# Editing a nanobody against a sugar phosphate isomerase/epimerase

The target was a sugar phosphate isomerase/epimerase from Thermoprotei, or possibly one domain of it. The binding site spanned helices, strands and loops, mixing hydrophobic patches with charged side chains.

Target sequence: MRYAFTTLAYPDLKLPEVIERVKRFGFDAVELRVADDGIHLKPSYPIEKSVKEIIGDIKVSDLAGYARFSSPDDLEREKNIKLAETLILMAHDLGTSGVRVYAGQFKDSPEDAIKRVRNSLNGLAEFAEKNNVVLMIETHDEMAKLDFLLKLIKGLDERIGLVYDPANMIFSGEKHEDVFPKIYTRVKHVHIKDFVVKDGKRLFVRPGRGVVPIKEIVKDLIKVGYQGYISVEWEKMWNRDIEDADVVLPLYLEYLKRCEE

Starting nanobody (VHH): EVQLVESGGGLVQPGGSLRLSCAASGFFSFAGLTSWVRQAPGKGLEWVATILEVVGFIDYVDSVKGRFTISRDNAKKSLYLQMNSLRAEDTAVYYCAKEGFSPFDEDSRGQGTLVTVSS

Predicted complex (target, then binder):
Amino acid sequence: MRYAFTTLAYPDLKLPEVIERVKRFGFDAVELRVADDGIHLKPSYPIEKSVKEIIGDIKVSDLAGYARFSSPDDLEREKNIKLAETLILMAHDLGTSGVRVYAGQFKDSPEDAIKRVRNSLNGLAEFAEKNNVVLMIETHDEMAKLDFLLKLIKGLDERIGLVYDPANMIFSGEKHEDVFPKIYTRVKHVHIKDFVVKDGKRLFVRPGRGVVPIKEIVKDLIKVGYQGYISVEWEKMWNRDIEDADVVLPLYLEYLKRCEE
Amino acid sequence: EVQLVESGGGLVQPGGSLRLSCAASGFFSFAGLTSWVRQAPGKGLEWVATILEVVGFIDYVDSVKGRFTISRDNAKKSLYLQMNSLRAEDTAVYYCAKEGFSPFDEDSRGQGTLVTVSS
């Protein structure tokens, strides 16, 4: 099993400091957030030589990009398709094979939103393949509901993968044991985080202290011969009141390795 | 867009009971994390109750524990709040929240239903 963490864990650190944590904690790779705010990389091609020097020989599991395809606005979708193309070129340049994208929140009927997402992804599949990249849509927002996810997959180009985020799917009312058997052949990346609910909000916690069945997820990934990364998605950037990533990430790595036993 | 419609509010005497209902239009069933919140006259929003049924989680604000029960009906795609032993301080507009969203986000709630507890 190969383990990464997302740079979302370190909103206040610069990229060299985040890369140092990969080495220090013994992760196999980093999931690099790529967004307009430059935390930790802007969506721009070609990638600056200094960025490649900072990353060095550390593996990049994927680019966590923010392209979204559900909008009924044609200009917005075209902008996001161009963004995805840039992310694909950046991933190729960094020697990583994965780009995470979103559906985004649905602005109209689910049928129309899903169709637009499918058409956008299908239209990008050949460009991604030519650059040795797999586009991976994350189980997030409405696409965290199994019914909508299955409707998306029907007619989706086989080259398009999923980022399986079981915490998001549980939050949306799905169970791992219901979801995973129906989607596992498409799963190319996995996000892991554990949570409890406090005062009506998700609170991210140390592994094994929440409601996410991490042990069962890891066992099921092994059972199906999963070859991708498991990336710890510690969302410190969005939740400043959760525990320090320097404490939690090593605990997640140790816990995940124990789940393999 | 999904709309939420709260109902079942009204005027009730202290010690009485009411059952609030919330129906979602469209594709939501309240299987995801969902909540009731309330706003008393001249006060801010207060979280009341939360359910995430798929993991067996239910919780309440301390002031209503033992008196209020949150539930959902999968067949009717409805969320409920059974309120017993009502007190004057329970007077508020009650809102349900969209499953999978923060109960404090204005766009995640319905129009509300007024509960007045008065002698």

Residues are numbered sequentially along each chain, not by an antibody scheme. All structures and binding outcomes here came from computation rather than experiment.

In the starting model, the binder's CDR1 loop set Phe27 against the target's Pro110, Glu142 and Phe148, while its Leu33 made a backbone hydrogen bond with target Phe171. CDR2 covered the target's Phe195, Val197 and Val211, and CDR3 reached target Lys145 and Lys201. Each round edited the best binder so far, called the incumbent.

Round 1. Gly32→Phe replaced a CDR1 glycine that grazed the target's Phe171, Ser172 and Gly173. The variant ranked far lower than the starting design. It could not be placed reliably on the target, perhaps because a large ring had no room there.

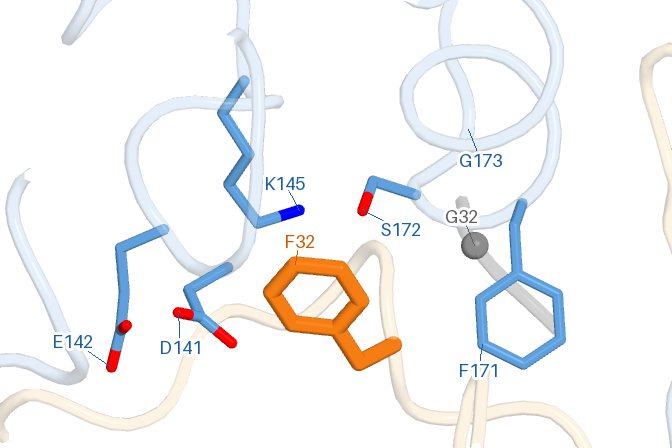
Gly32→Phe laid onto the earlier pose near target Lys145, Phe171, Ser172 and Gly173, with the old residue gray, the new one orange and the target blue. Dashes in these pictures mark polar contacts in a single prediction; the description keeps to bonds found in a majority of the models.

Round 2. Ser102→Asn changed a CDR3 residue with no consistent target contact. Computed binding went up, and this became the incumbent. Asn102 hydrogen-bonded to target His140, probably helped by its longer reach. Binder Glu99 also traded its salt bridge with target Lys145 for one with Arg202, so a wider loop shift may have contributed.

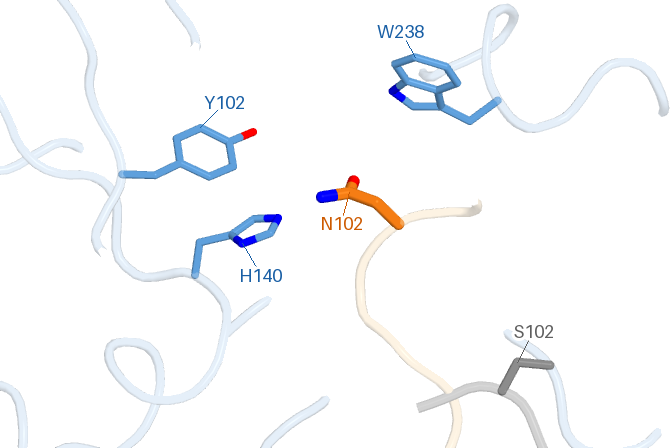
Ser102→Asn near target Tyr102, His140 and Trp238, with the old binder laid onto the new pose.

Round 3. Gly100→Arg altered a CDR3 residue whose backbone hydrogen-bonded to target Arg202. The variant scored about level with the incumbent and was not kept. Arg100 only brushed the target's Phe171 and Arg202. New salt bridges, from binder Glu99 to target Lys201 and binder Glu106 to target Lys107, may have offset the bonds lost at Arg202.

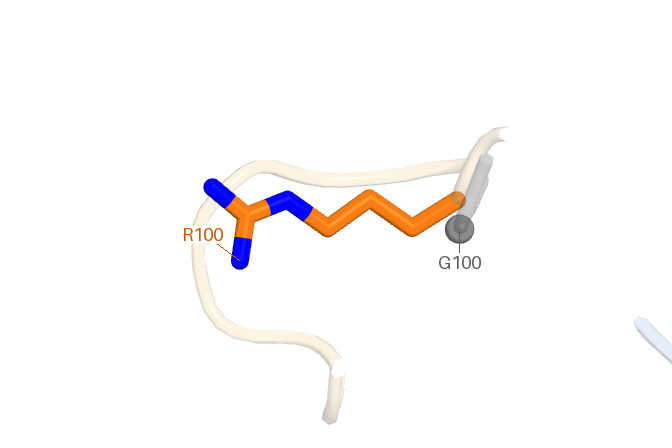
Gly100→Arg, with no target residue near enough to draw.

Round 4. Glu99→Pro replaced a CDR3 residue that lay against target Phe171 and Lys201 and held Arg202 by a salt bridge and a hydrogen bond to its backbone. Predicted binding was weaker. Pro99 found no lasting partner, and binder Gly100 and Phe101 lost contacts too. In this version of the loop, proline apparently gave up the acid's interactions for nothing in return.

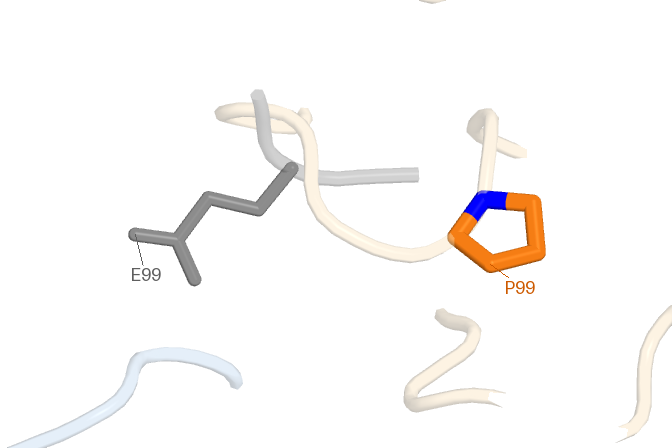
Glu99→Pro, with the old binder laid onto the new pose.

Round 5. Leu52→Phe + Phe101→Thr + Asn102→Tyr spanned CDR2 and CDR3. Leu52 had touched target Phe195, Asn102 had bonded to target His140, and Phe101 had nestled among the target's His140, Asp141, Ala144, Asn168 and Phe171. The variant scored far below the incumbent. Phe52 covered more hydrophobic surface, but Thr101 disengaged and Tyr102 merely skimmed target Lys201. Losing the ring at 101 was a plausible cause, though no edit was isolated.

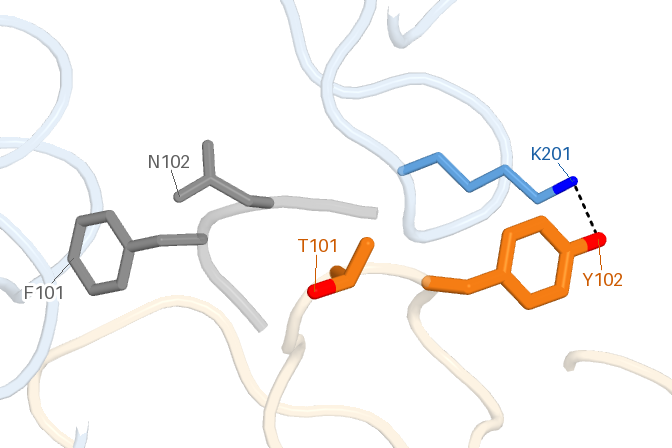
Phe101→Thr + Asn102→Tyr near target Lys201, with the old binder overlaid on the new pose.

Round 6. Pro103→Ile changed a CDR3 residue resting on target Trp238. Computed binding went down. Ile103 ended up loosely beside the target's Asp199 and Gly200, and binder Gly100 lost its bond to target Arg202. Proline probably both shaped the loop and offered a ring to the tryptophan's flat face.

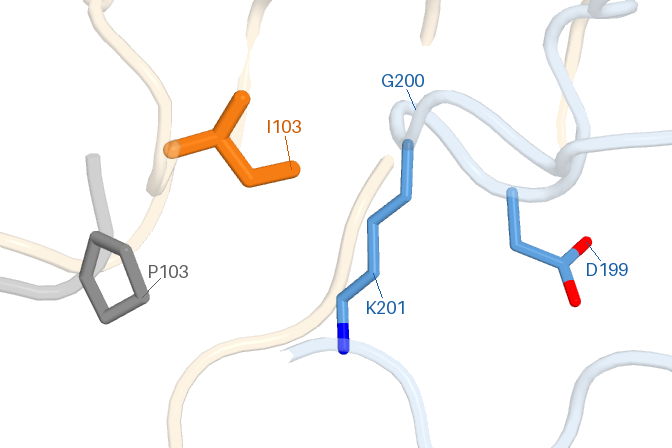
Pro103→Ile near target Asp199, Gly200 and Lys201, with the old binder laid onto the new pose.

Round 7. Phe27→Met + Phe104→Asp + Asp105→Asn involved CDR1 and CDR3. Phe27 had contacted the target's Phe106, Pro110, Glu142 and Phe148, and Phe104 its Trp238. Asp105 had touched target Gln105, close to the like-charged Asp141. The variant ranked lower. Met27 kept only Pro110 and Phe148, and neither new CDR3 residue held a contact. Lost aromatic packing may have outweighed any relief from charge repulsion.

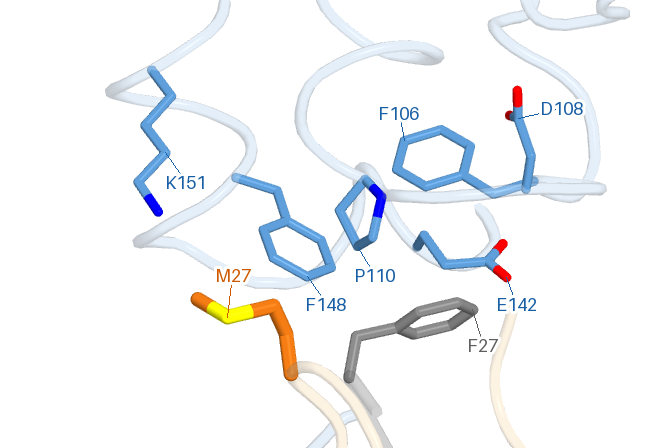
Phe27→Met with target residues including Phe106, Pro110, Glu142 and Phe148.

Round 8. Phe104→Glu exchanged the ring lying against target Trp238 for an acid. Predicted binding was much weaker. Glu104 only grazed target Arg68, while binder Glu99 and Gly100 each lost a link to target Arg202. Like aspartate before it, glutamate seemed a poor substitute for a hydrophobic partner to the tryptophan.

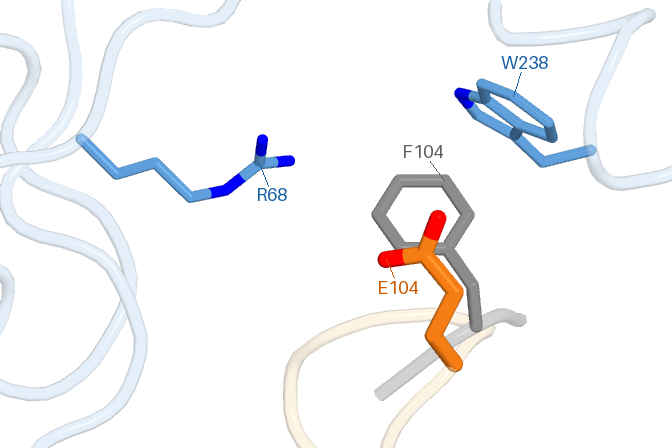
Phe104→Glu with target Arg68 and Trp238.

Round 9. Ser29→Asp changed a CDR1 residue in faint contact with target Lys145. The variant scored above the incumbent and replaced it, carrying Asn102 along. Asp29 formed a salt bridge with Lys145, and binder Asp105 gained a hydrogen bond to target Gln105. The acid likely helped by pairing with the lysine that Glu99 had left in round 2.

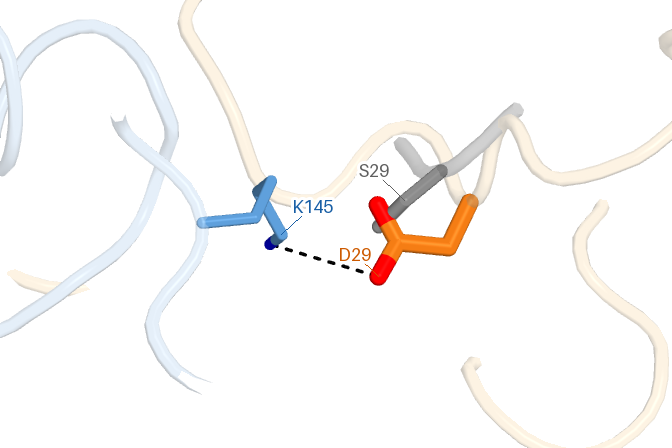
Ser29→Asp beside target Lys145.

Round 10. Glu99→Pro was tried on the new incumbent, where the glutamate still engaged the target's Phe171, Lys201 and Arg202. The result was again expected to be a weaker binder. Pro99 made no stable contact, binder Gly100 let go of target Arg202, and binder Phe101 slipped off target His140 and Asp141. Adding Asp29 evidently did not help CDR3 accommodate the proline.

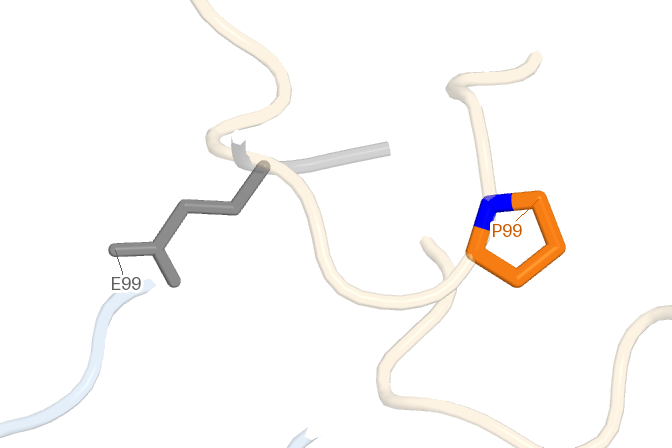
Glu99→Pro, with the previous binder overlaid on the new pose.

Round 11. Phe27→Arg + Ala31→Ser + Pro103→Leu came together. Phe27 had sat on the target's Pro110, Glu142 and Phe148, Ala31 had brushed its Lys145, Ser172 and Gly173, and Pro103 had met its Trp238. Computed binding fell sharply. Yet Arg27 formed a salt bridge with Glu142, Ser31 hydrogen-bonded to Lys145 and Ser172, and Leu103 still reached Trp238. The cost may have lain in the lost Pro110 contact or the vanished hydrogen bonds of binder Gly100 and Asn102, but the contacts did not clearly explain so large a drop.

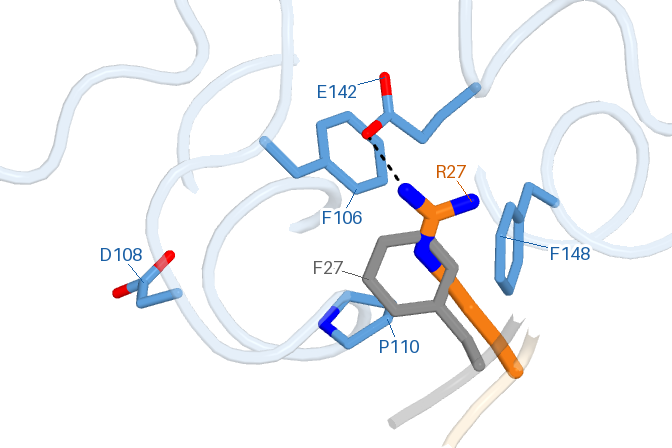
Phe27→Arg with target Phe106, Asp108, Pro110, Glu142 and Phe148.

Round 12. Thr50→His + Phe101→Glu + Asn102→Arg changed a CDR2 contact with target Gly200, the ring lodged by target Asp141 and Phe171, and the hydrogen bond to target His140. The variant ranked lower. His50 added a bond to the Gly200 backbone, but Glu101 scarcely reached His140, Arg102 had no steady partner, and the binder's Pro103 and Phe104 left target Trp238. Gains in CDR2 apparently could not make up for a loosened CDR3.

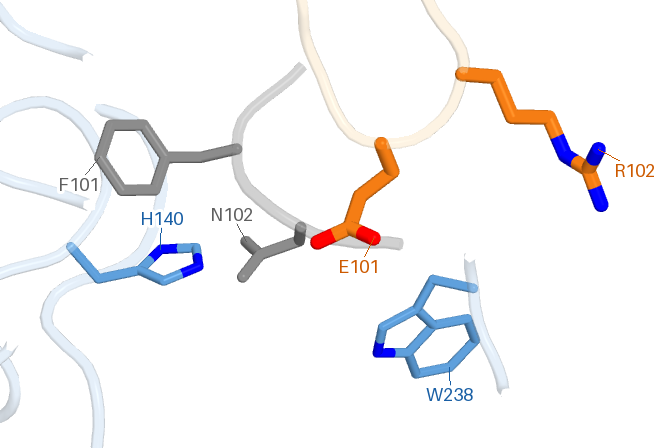
Phe101→Glu + Asn102→Arg near target His140 and Trp238, with the old binder laid onto the new pose.

Round 13. Gly100→Pro replaced the glycine whose backbone bonded to target Arg202. Predicted binding was far weaker. Pro100 made no lasting contact, and binder Glu99 lost its hold on target Lys201 and Arg202. Since arginine had been tolerated here, the likely trouble was proline's backbone, which is constrained and lacks an amide hydrogen.

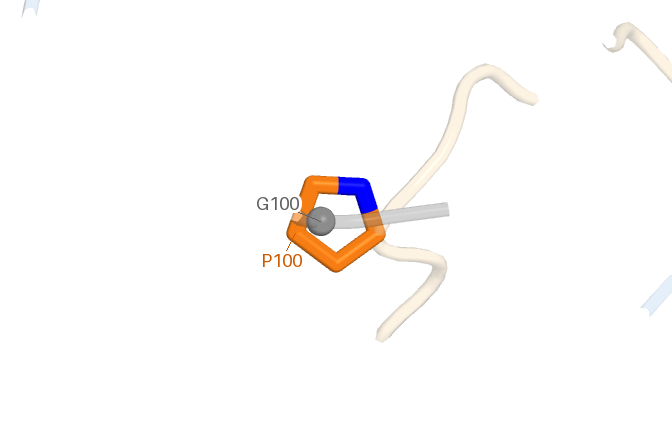
Gly100→Pro, with no target residue near enough to draw.

Round 14. Gly32→Leu + Glu99→Tyr + Gly100→Phe enlarged the glycine beside target Phe171, Ser172 and Gly173, along with two residues bonded to target Arg202. The variant scored far below the incumbent. No dependable binding arrangement emerged. This echoed round 1 and was consistent with crowding at position 32, although the CDR3 edits could also have been responsible.

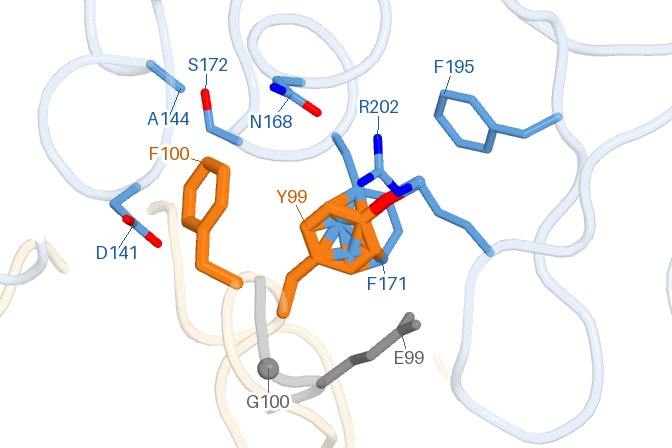
Glu99→Tyr + Gly100→Phe with target residues including Asp141, Phe171, Phe195 and Arg202.

Round 15. Val54→Leu + Phe101→Pro + Pro103→Arg altered a CDR2 contact with target Gly173 and Lys175, the ring against target His140 and Phe171, and the proline on target Trp238. Computed binding went down steeply. Leu54 additionally reached the target's Ile170 and Glu174, but Pro101 and Arg103 came away from the surface, and the loop's bonds to target Arg202 disappeared. Disruption of CDR3 was again the likeliest explanation.

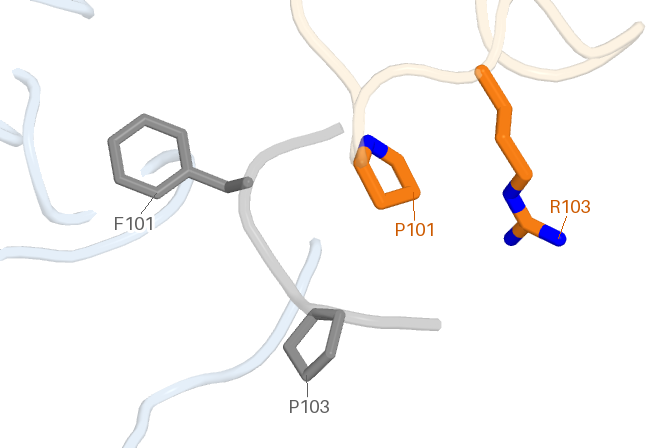
Phe101→Pro + Pro103→Arg, with the old binder laid onto the new pose.

Round 16. Phe57→Val + Glu99→Pro + Gly100→Arg spanned CDR2 and CDR3. Phe57 had rested on target Val197, Glu99 had engaged target Phe171, Lys201 and Arg202, and Gly100 had bonded to Arg202. Predicted binding was stronger, and the variant became the incumbent. Val57 kept the Val197 contact, Pro99 now lay against Phe171, and Arg100 reached target Gln105. Binder Val55 gained target Ile170, although Asn102 lost its bond to target His140. Alone, Pro99 had ranked lower twice and Arg100 had been neutral, so together they may have settled the loop differently. Val57 was never tested alone, leaving the credit unresolved.

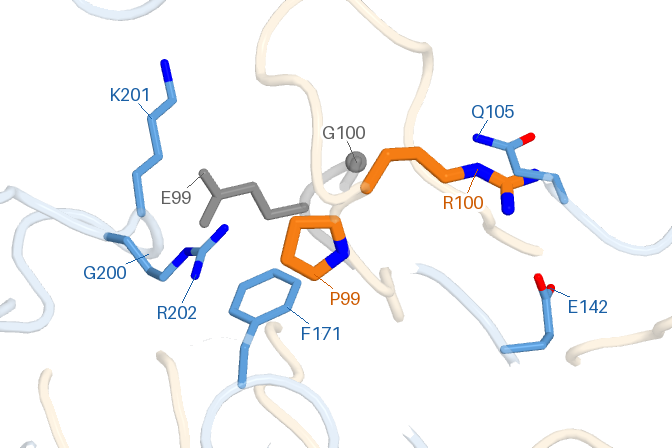
Glu99→Pro + Gly100→Arg with target residues including Gln105, Phe171 and Arg202.

The best design overall came from round 16 and carried Ser29→Asp + Phe57→Val + Glu99→Pro + Gly100→Arg + Ser102→Asn. It ranked far higher than the start, and its interface was predicted with confidence.

Final nanobody: EVQLVESGGGLVQPGGSLRLSCAASGFFDFAGLTSWVRQAPGKGLEWVATILEVVGVIDYVDSVKGRFTISRDNAKKSLYLQMNSLRAEDTAVYYCAKPRFNPFDEDSRGQGTLVTVSS

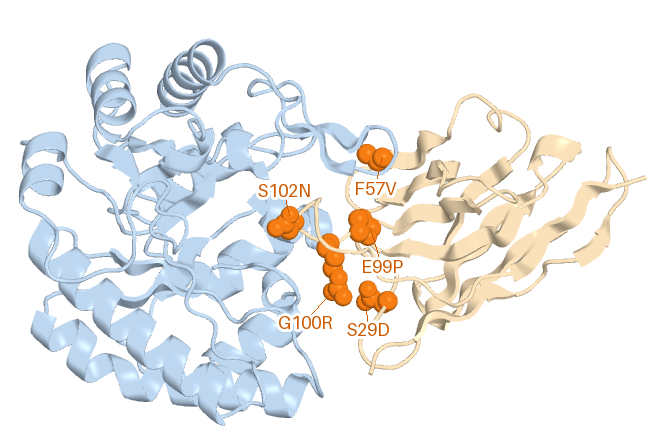
The final complex, with the target pale blue, the binder pale orange and the side chains that differ from the start as orange spheres.

Against this target, the predictions favored a CDR3 built around rings: Phe101 against the target's His140, Asp141, Ala144, Asn168 and Phe171, and Pro103 and Phe104 against its Trp238. Every variant that replaced one of these ranked lower, although Phe101 was never edited alone. Asparagine was preferred to serine at binder position 102, even though its hydrogen bond did not persist.

In CDR1, the models favored an acid at 29 facing target Lys145, and retained Leu33 on target Phe171. Phenylalanine at 27 appeared to suit the target's Pro110 and Phe148, on evidence from combined edits only. In CDR2, leucine at 52 and valines at 54, 55 and 57 covered the surface around target Ile170, Lys175, Phe195 and Val197. Binder positions 99 and 100 were best judged together: either glutamate and glycine holding target Arg202 or, ranking higher alongside Val57, proline and arginine.

The predictions argued against bulk at binder position 32, acids at 104, proline at 100 and proline at 99 on its own. They also disfavored extra contacts in CDR1 or CDR2 whenever these came with a looser fit of CDR3.